The binder, a nanobody, covered a largely helical surface of a YdbL family protein from Algihabitans, where hydrophobic side chains lay among charged and polar ones. The structures and binding effects described here, however plausible, were computed and never measured.

Target: MPMTRRIFLRRSAGTAATLTVGFLVGGTLLAGGPGAALAQSAEDLKRRGLAGENLNGFLVARDSSVNARVNAINAERSEVYRQRAAQQGVDAATIGQIYAREIIEASPAGTWYQSSGGQWVQK

Starting nanobody: QVQLVESGGRLVQTGGSLRLSCAASGDLSRVTFIGWFRQAPGKEREFVAAIRQSNGNTYYADSVAGRFTISRDNAKNTVALQMNSLKPEDTAIYYCAAIEIDRGGEITFYWGQGTQVTVSS

Computed backbone of the complex, before any changes:
Amino acid sequence: MPMTRRIFLRRSAGTAATLTVGFLVGGTLLAGGPGAALAQSAEDLKRRGLAGENLNGFLVARDSSVNARVNAINAERSEVYRQRAAQQGVDAATIGQIYAREIIEASPAGTWYQSSGGQWVQK
Amino acid sequence: QVQLVESGGRLVQTGGSLRLSCAASGDLSRVTFIGWFRQAPGKEREFVAAIRQSNGNTYYADSVAGRFTISRDNAKNTVALQMNSLKPEDTAIYYCAAIEIDRGGEITFYWGQGTQVTVSS
Repeated sequence: MPMTRRIFLRRSAGTAATLTVGFLVGGTLLAGGPGAALAQSAEDLKRRGLAGENLNGFLVARDSSVNARVNAINAERSEVYRQRAAQQGVDAATIGQIYAREIIEASPAGTWYQSSGGQWVQK
Repeated sequence: QVQLVESGGRLVQTGGSLRLSCAASGDLSRVTFIGWFRQAPGKEREFVAAIRQSNGNTYYADSVAGRFTISRDNAKNTVALQMNSLKPEDTAIYYCAAIEIDRGGEITFYWGQGTQVTVSS
């Protein structure tokens, strides 16, 4: 049953004015749908240094205590990457890689990310 | 609204080098990245390299990091891909793309027509 896509976009637009950078910094998928609570969790984990971004568009736990939260966030991200990939005719990994770069670029100084090869780097 | 024209694809031997060029025109003001993608037979297009337009930072897929270099000439609106140490698995059609990520997070690709790169063993 298609909820109208306009309802989805209306919710996203309702918070966009002050949160565009926060949305990207939080590592949450842009305009993403039901991931709002997971978006807030991703921002919190990254701000506390408990997780960081990789170059494929996923969070990586820096502390094992947060593995379950990281896995839930990544499951949501994976679904959005798959949906966008189908829309654009590219593979989902490509979508994740492009979003990863934008998320990391928009992140504040001090945010952890993994470089090529998996080495931790602080922005 | 954005037009991209690739050039430079040809046959090269393993270990060789090749430089691809992409001329971009039209309204580039909303473009977030310009980059290179490739499609081998029977596969989806995959990311190779990109430049973020706002700051010039460059990004590479793991499979090409250290061998390929993307560069930009803003005065000519051209983006180049220098490919060194080529391997048979680099054989593909290479596409230039402009990528817009809008305020709502939607992603749009504008594609060139592609240029064939063939690496012989």

Numbering ran sequentially along each chain, without an antibody scheme. Every replacement was made in the binder, on the incumbent, meaning the best design so far.

The first candidate was Ile99Val/Thr108Asn, in CDR3. Ile99 had packed against target Ile98, and Thr108 had grazed target Gln88. With these replacements introduced, binding was predicted to improve, and the candidate became the incumbent. Both new residues touched those partners only lightly, so the contacts did not explain the gain.

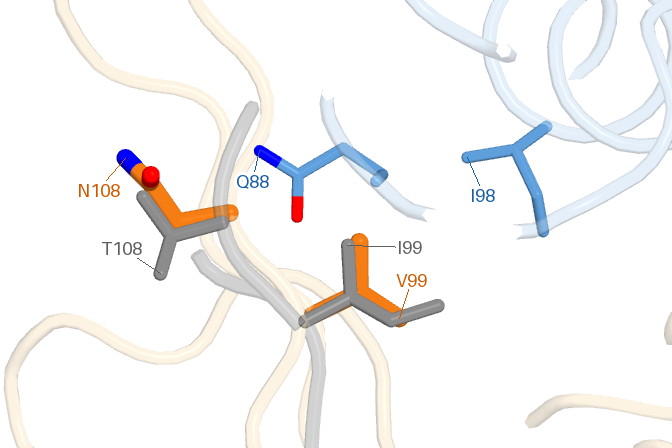
Ile99Val/Thr108Asn beside target Gln88 and Ile98, with old side chains gray, new ones orange and target residues blue. Here and below, any dashes link polar atoms that lie close in one sampled model; the text goes by what most predictions agree on, which may be fewer bonds.

In Tyr59Arg/Ile101Lys/Gly105Ile, CDR2's Tyr59 had rested on target Arg101 and hydrogen-bonded to Glu105. In CDR3, Ile101 had packed on target Tyr99 and Glu102, and Gly105's backbone had bonded to that tyrosine. If these changes were made, modelled binding would be severely compromised. The pose shifted. Lys101 paired with target Glu102, Ile105 met Val21 and Arg59 bonded to Gln97, but Arg59 also sat near target Arg101. Charge repulsion and lost Tyr99 contacts may both have contributed.

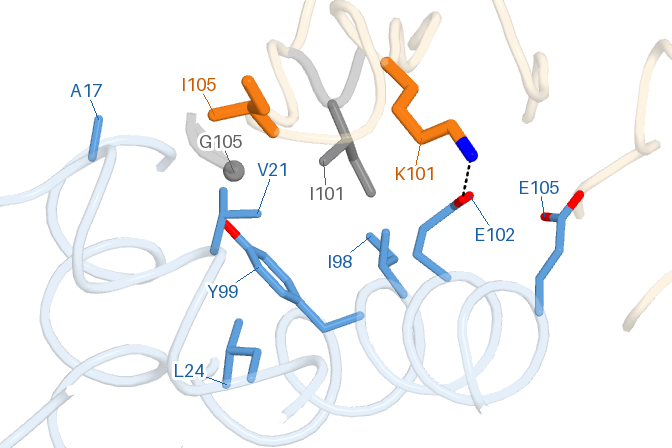
Gly105Ile and Ile101Lys, with target residues including Val21, Tyr99 and Glu102.

Asn55Arg/Ile101Met altered a CDR2 hydrogen bond to target Glu105 and the packing on target Tyr99 and Glu102. In that event, affinity was expected to decrease sharply. Arg55 formed a salt bridge with Glu105, and Met101 added target Val25 to the old contacts. However, the pose moved, and binder Phe33 and Tyr59 lost contacts, suggesting that the longer side chains fitted at their neighbors' expense.

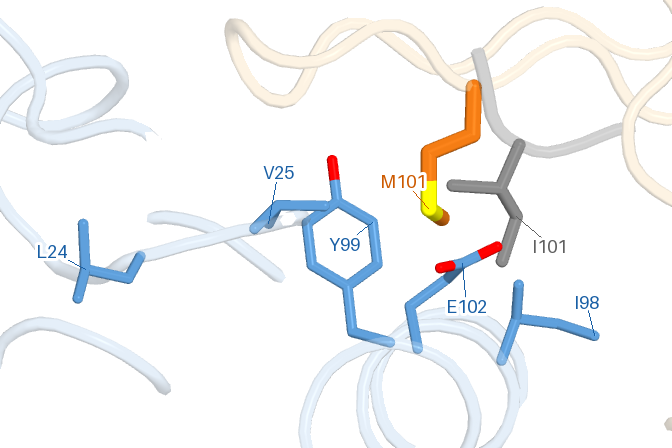
Ile101Met among target Leu24, Val25, Ile98, Tyr99 and Glu102.

Arg52His replaced a CDR2 arginine that formed a salt bridge with target Glu102 and leaned on Glu105. Predicted binding by this variant trailed the incumbent's badly, and no reliable pose emerged. Histidine, shorter and mostly uncharged, probably could not serve this acidic patch.

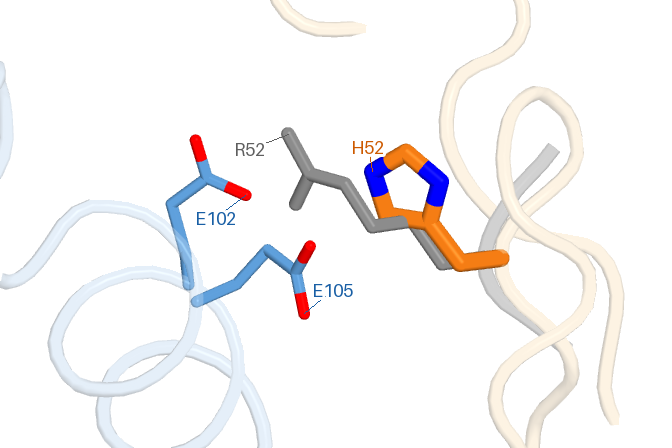
Arg52His, laid onto the earlier pose, near target Glu102 and Glu105.

Asn108His changed a residue that just brushed target Gln88. When it was put into the binder, computed affinity fell. His108 still brushed Gln88, but neighboring Phe109 lost its backbone hydrogen bond to that residue, and Phe33 lost contact with target Glu102. The ring may have nudged CDR3 out of position.

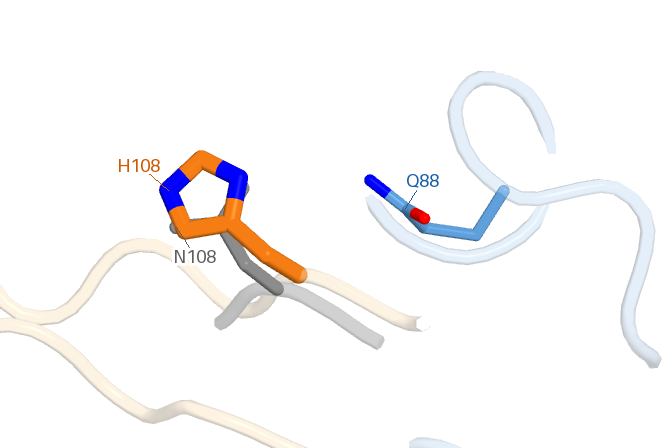
Asn108His beside target Gln88.

Gly105Leu added a side chain where the backbone had bonded to target Tyr99. With it introduced, binding was predicted to weaken. Leu105 kept that bond, added one to target Arg84 and packed on Phe23 and Leu24. Elsewhere, binder Glu106 lost its salt bridge with Arg84, and Tyr59 its bond to target Glu105, apparently outweighing the new packing.

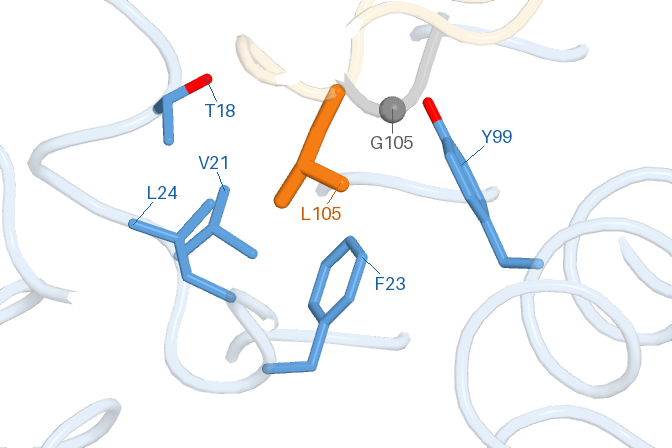
Gly105Leu with target Thr18, Val21, Phe23, Leu24 and Tyr99.

Thr32His/Phe33Ile lay in CDR1, where Thr32 had skimmed target Glu102 and Phe33 had covered Ile98, Arg101 and Glu102. If the pair were made, modelled binding would suffer greatly. The complex could not be placed with confidence. Losing the broad aromatic ring was a likely cause, although neither replacement was tried alone.

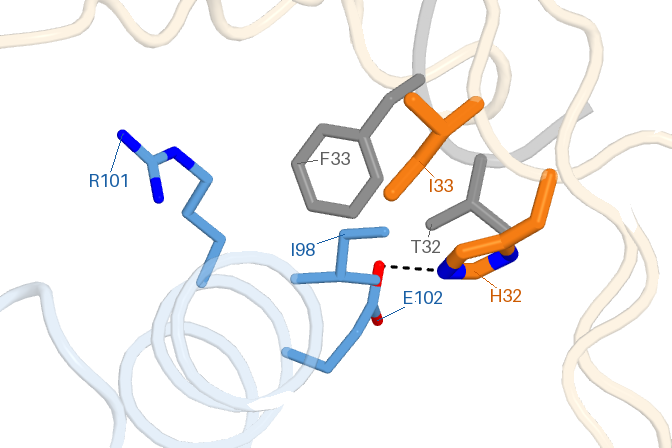
Thr32His/Phe33Ile near target Ile98, Arg101 and Glu102.

Leu28Phe changed a CDR1 residue with no consistent target contact. With this replacement, affinity was expected to increase, and the candidate became the incumbent. Phe28 also stayed clear of the target, but binder Arg52 gained a salt bridge with target Glu105. The effect was presumably indirect, perhaps through the shape of CDR1.

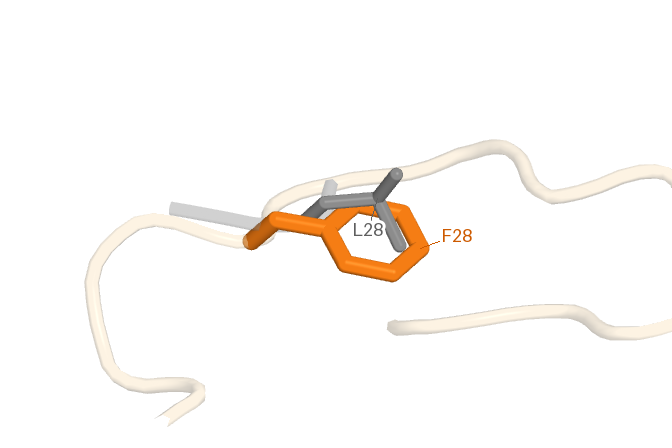
Leu28Phe, with no target residue close enough to draw.

Val99Ile/Ile107Leu/Asn108Pro involved light contacts from Val99 to target Ile98 and from Asn108 to Gln88. Ile107 had nestled among target Arg84, Ile95, Ile98 and Tyr99, its backbone bonded to Gln88. Predicted binding by the variant fell far behind the incumbent's, without a dependable pose. The starting design had accommodated Ile99, so suspicion rested on leucine's different branching or proline's backbone constraint.

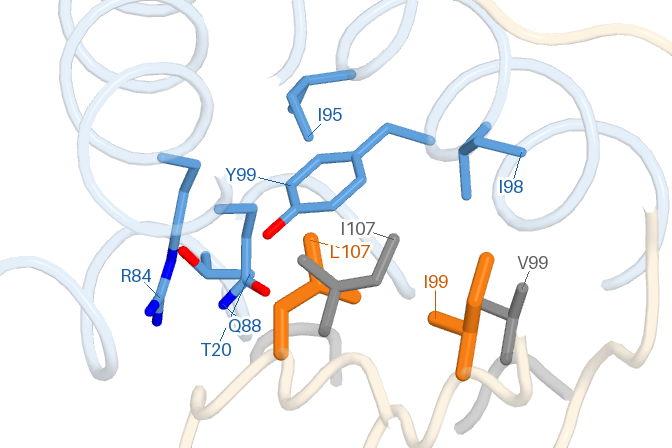
Ile107Leu and Val99Ile, with target residues including Arg84, Ile95, Ile98 and Tyr99.

In Arg52Lys/Tyr59Leu/Gly104Thr, Arg52 had bridged target Glu102 and Glu105, Tyr59 had contacted Arg101 and Glu105, and Gly104's backbone had bonded to target Thr20. When all three went into the binder, computed affinity rose, making this the incumbent. Lys52 kept both salt bridges, Leu59 packed on Arg101, and Thr104 grazed target Val21. Binder Asn55, Asn57 and position 59 all lost their hydrogen bonds to Glu105, which therefore seemed dispensable. No single replacement could be credited with the gain.

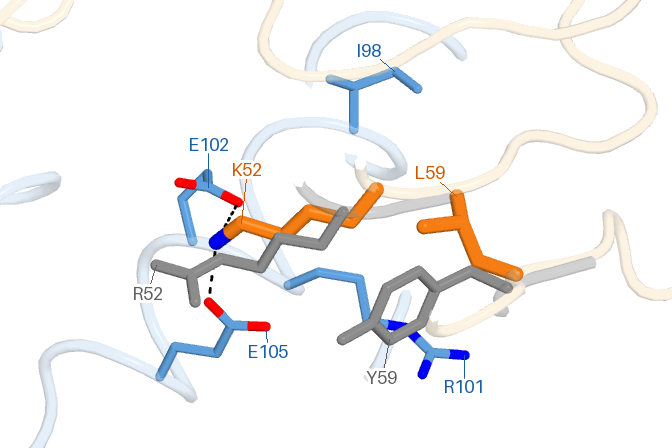
Arg52Lys and Tyr59Leu with target Ile98, Arg101, Glu102 and Glu105.

Phe109Gly removed a CDR3 ring that lay against target Gln88, Val90 and Ile95, at a position whose backbone bonded to Gln88. With it introduced, binding was predicted to weaken drastically, and the pose became uncertain. Glycine probably left the hydrophobic patch uncovered and loosened the loop.

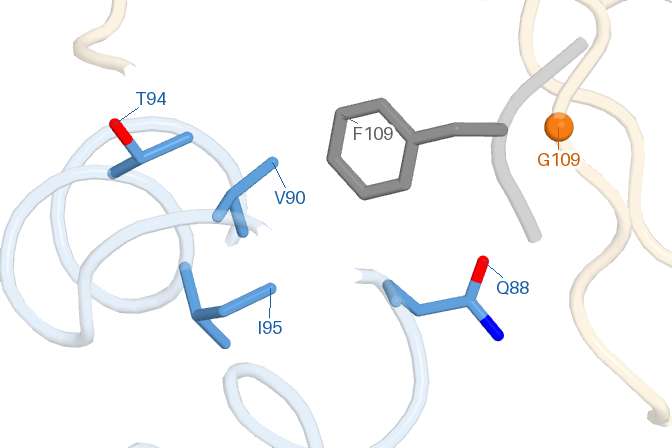
Phe109Gly, laid onto the earlier pose, near target Gln88, Val90, Thr94 and Ile95.

Thr32Pro/Phe109Glu changed that same ring and the threonine skimming target Glu102. If both were made, modelled binding would be heavily compromised. No trustworthy pose was found. A carboxylate would poorly suit target Val90 and Ile95, though proline might also have distorted CDR1.

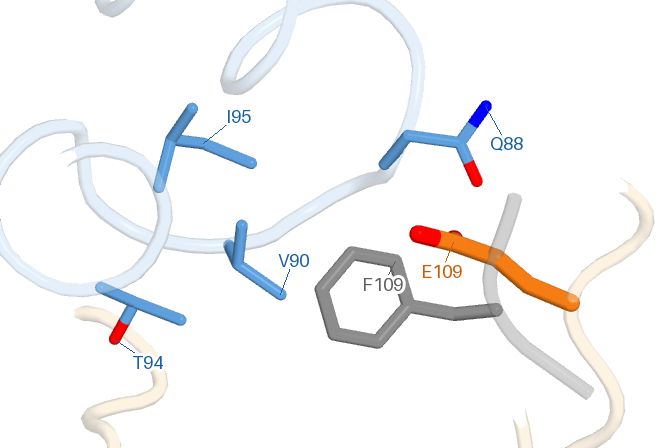
Phe109Glu, laid onto the earlier pose, near target Gln88, Val90, Thr94 and Ile95.

Ile107Thr replaced the side chain seated among target Arg84, Ile95, Ile98 and Tyr99. In that event, affinity was expected to drop steeply, and the binder had no well-defined placement. Threonine kept the branching but was smaller and polar, suggesting that this site needed hydrophobic bulk.

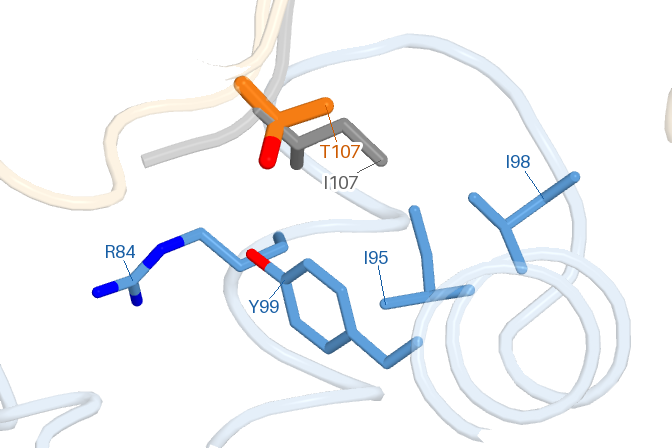
Ile107Thr, laid onto the earlier pose, among target Arg84, Ile95, Ile98 and Tyr99.

Thr32Ile/Gly105Phe/Phe109Asn altered the light touch on target Glu102, the residue bonded to Tyr99, and the ring on Gln88, Val90 and Ile95. Predicted binding by this variant lagged far behind the incumbent's, with no convincing pose. Losing Phe109 could have sufficed, as it had with glycine, but bulk at 105 was also suspect.

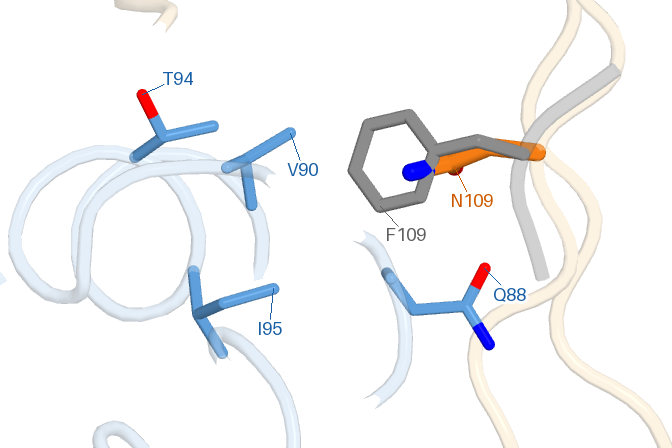
Phe109Asn, laid onto the earlier pose, near target Gln88, Val90, Thr94 and Ile95.

In Asn57Asp/Thr104Val/Ile107Pro, Asn57 had grazed target Glu105, Thr104 had grazed Val21, and Ile107 had filled its hydrophobic site. When these went into the binder, computed affinity fell sharply. Asp57 made no lasting contact, while Val104 still brushed Val21. Pro107 retained target Arg84 and Tyr99 but lost Ile95, Ile98 and the bond to Gln88. The pose shifted, pulling framework Glu44 and Arg45 off target Val90 and Asp91. Proline, lacking both isoleucine's reach and a backbone NH, was the likeliest cause.

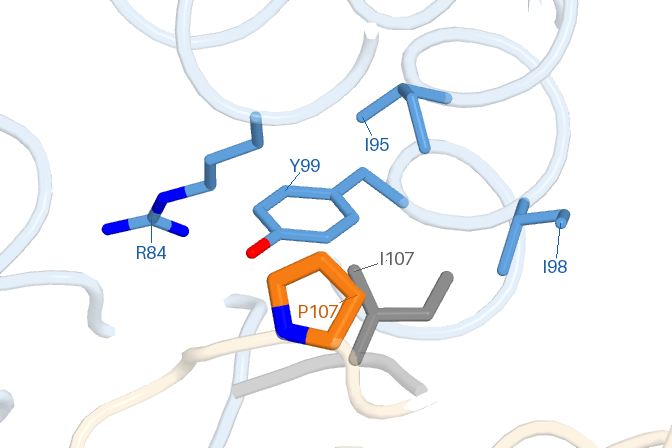
Ile107Pro among target Arg84, Ile95, Ile98 and Tyr99.

Arg103Gln changed a CDR3 residue in faint contact with target Val25. With it introduced, binding was predicted to stay about the same, and the incumbent remained. Gln103 had no persistent target contact, so this position apparently contributed little.

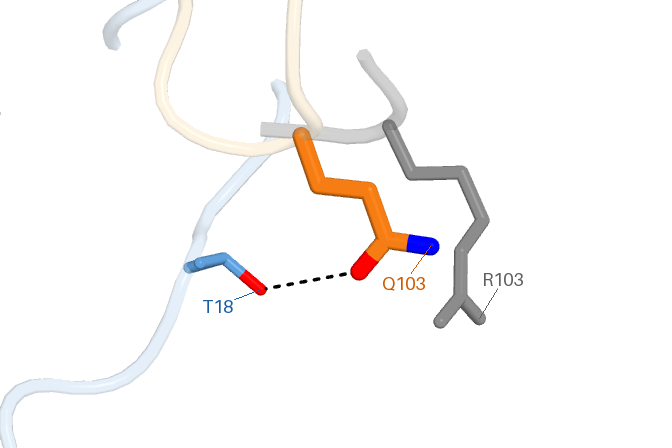
Arg103Gln near target Thr18.

The best design overall carried Leu28Phe/Arg52Lys/Tyr59Leu/Ile99Val/Gly104Thr/Thr108Asn. It was predicted to bind far better than the starting nanobody, through a confidently modelled interface.

Final nanobody: QVQLVESGGRLVQTGGSLRLSCAASGDFSRVTFIGWFRQAPGKEREFVAAIKQSNGNTLYADSVAGRFTISRDNAKNTVALQMNSLKPEDTAIYYCAAVEIDRTGEINFYWGQGTQVTVSS

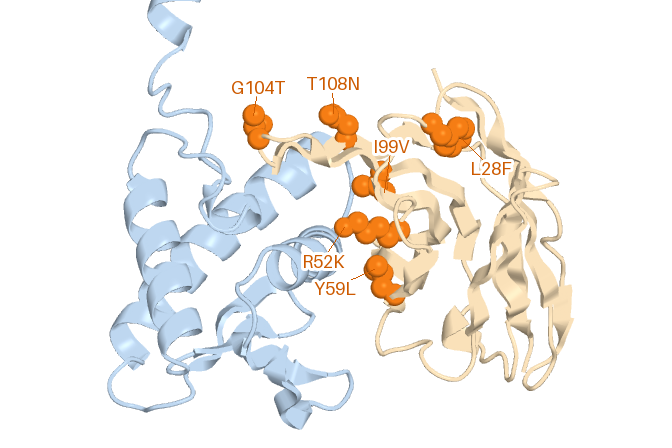
The whole final complex, with the target pale blue, the binder pale orange and side chains differing from the start as orange spheres.

The predictions favored a binder that covered the target's hydrophobic surface with Ile107 on Ile95, Ile98 and Tyr99, and Phe109 on Val90 and Ile95, both backbones bonding to target Gln88. Binder Phe33 and Ile101 extended that cover, while framework Phe37, Phe47 and Trp111 lay along the stretch from target Val90 to Ile98. They also favored a long, positive side chain at binder position 52 for target Glu102 and Glu105, and the best design kept Glu106 paired with target Arg84 and placed an uncharged residue at 59 against target Arg101. Glycine at 105 and asparagine at 108 fared better than the bulkier residues tried.

The changes to avoid were small or polar side chains at 107 and 109, histidine at 52 and, less certainly, a positive charge at 59 or the loss of the ring at 33. New contacts were not favored when they displaced established ones.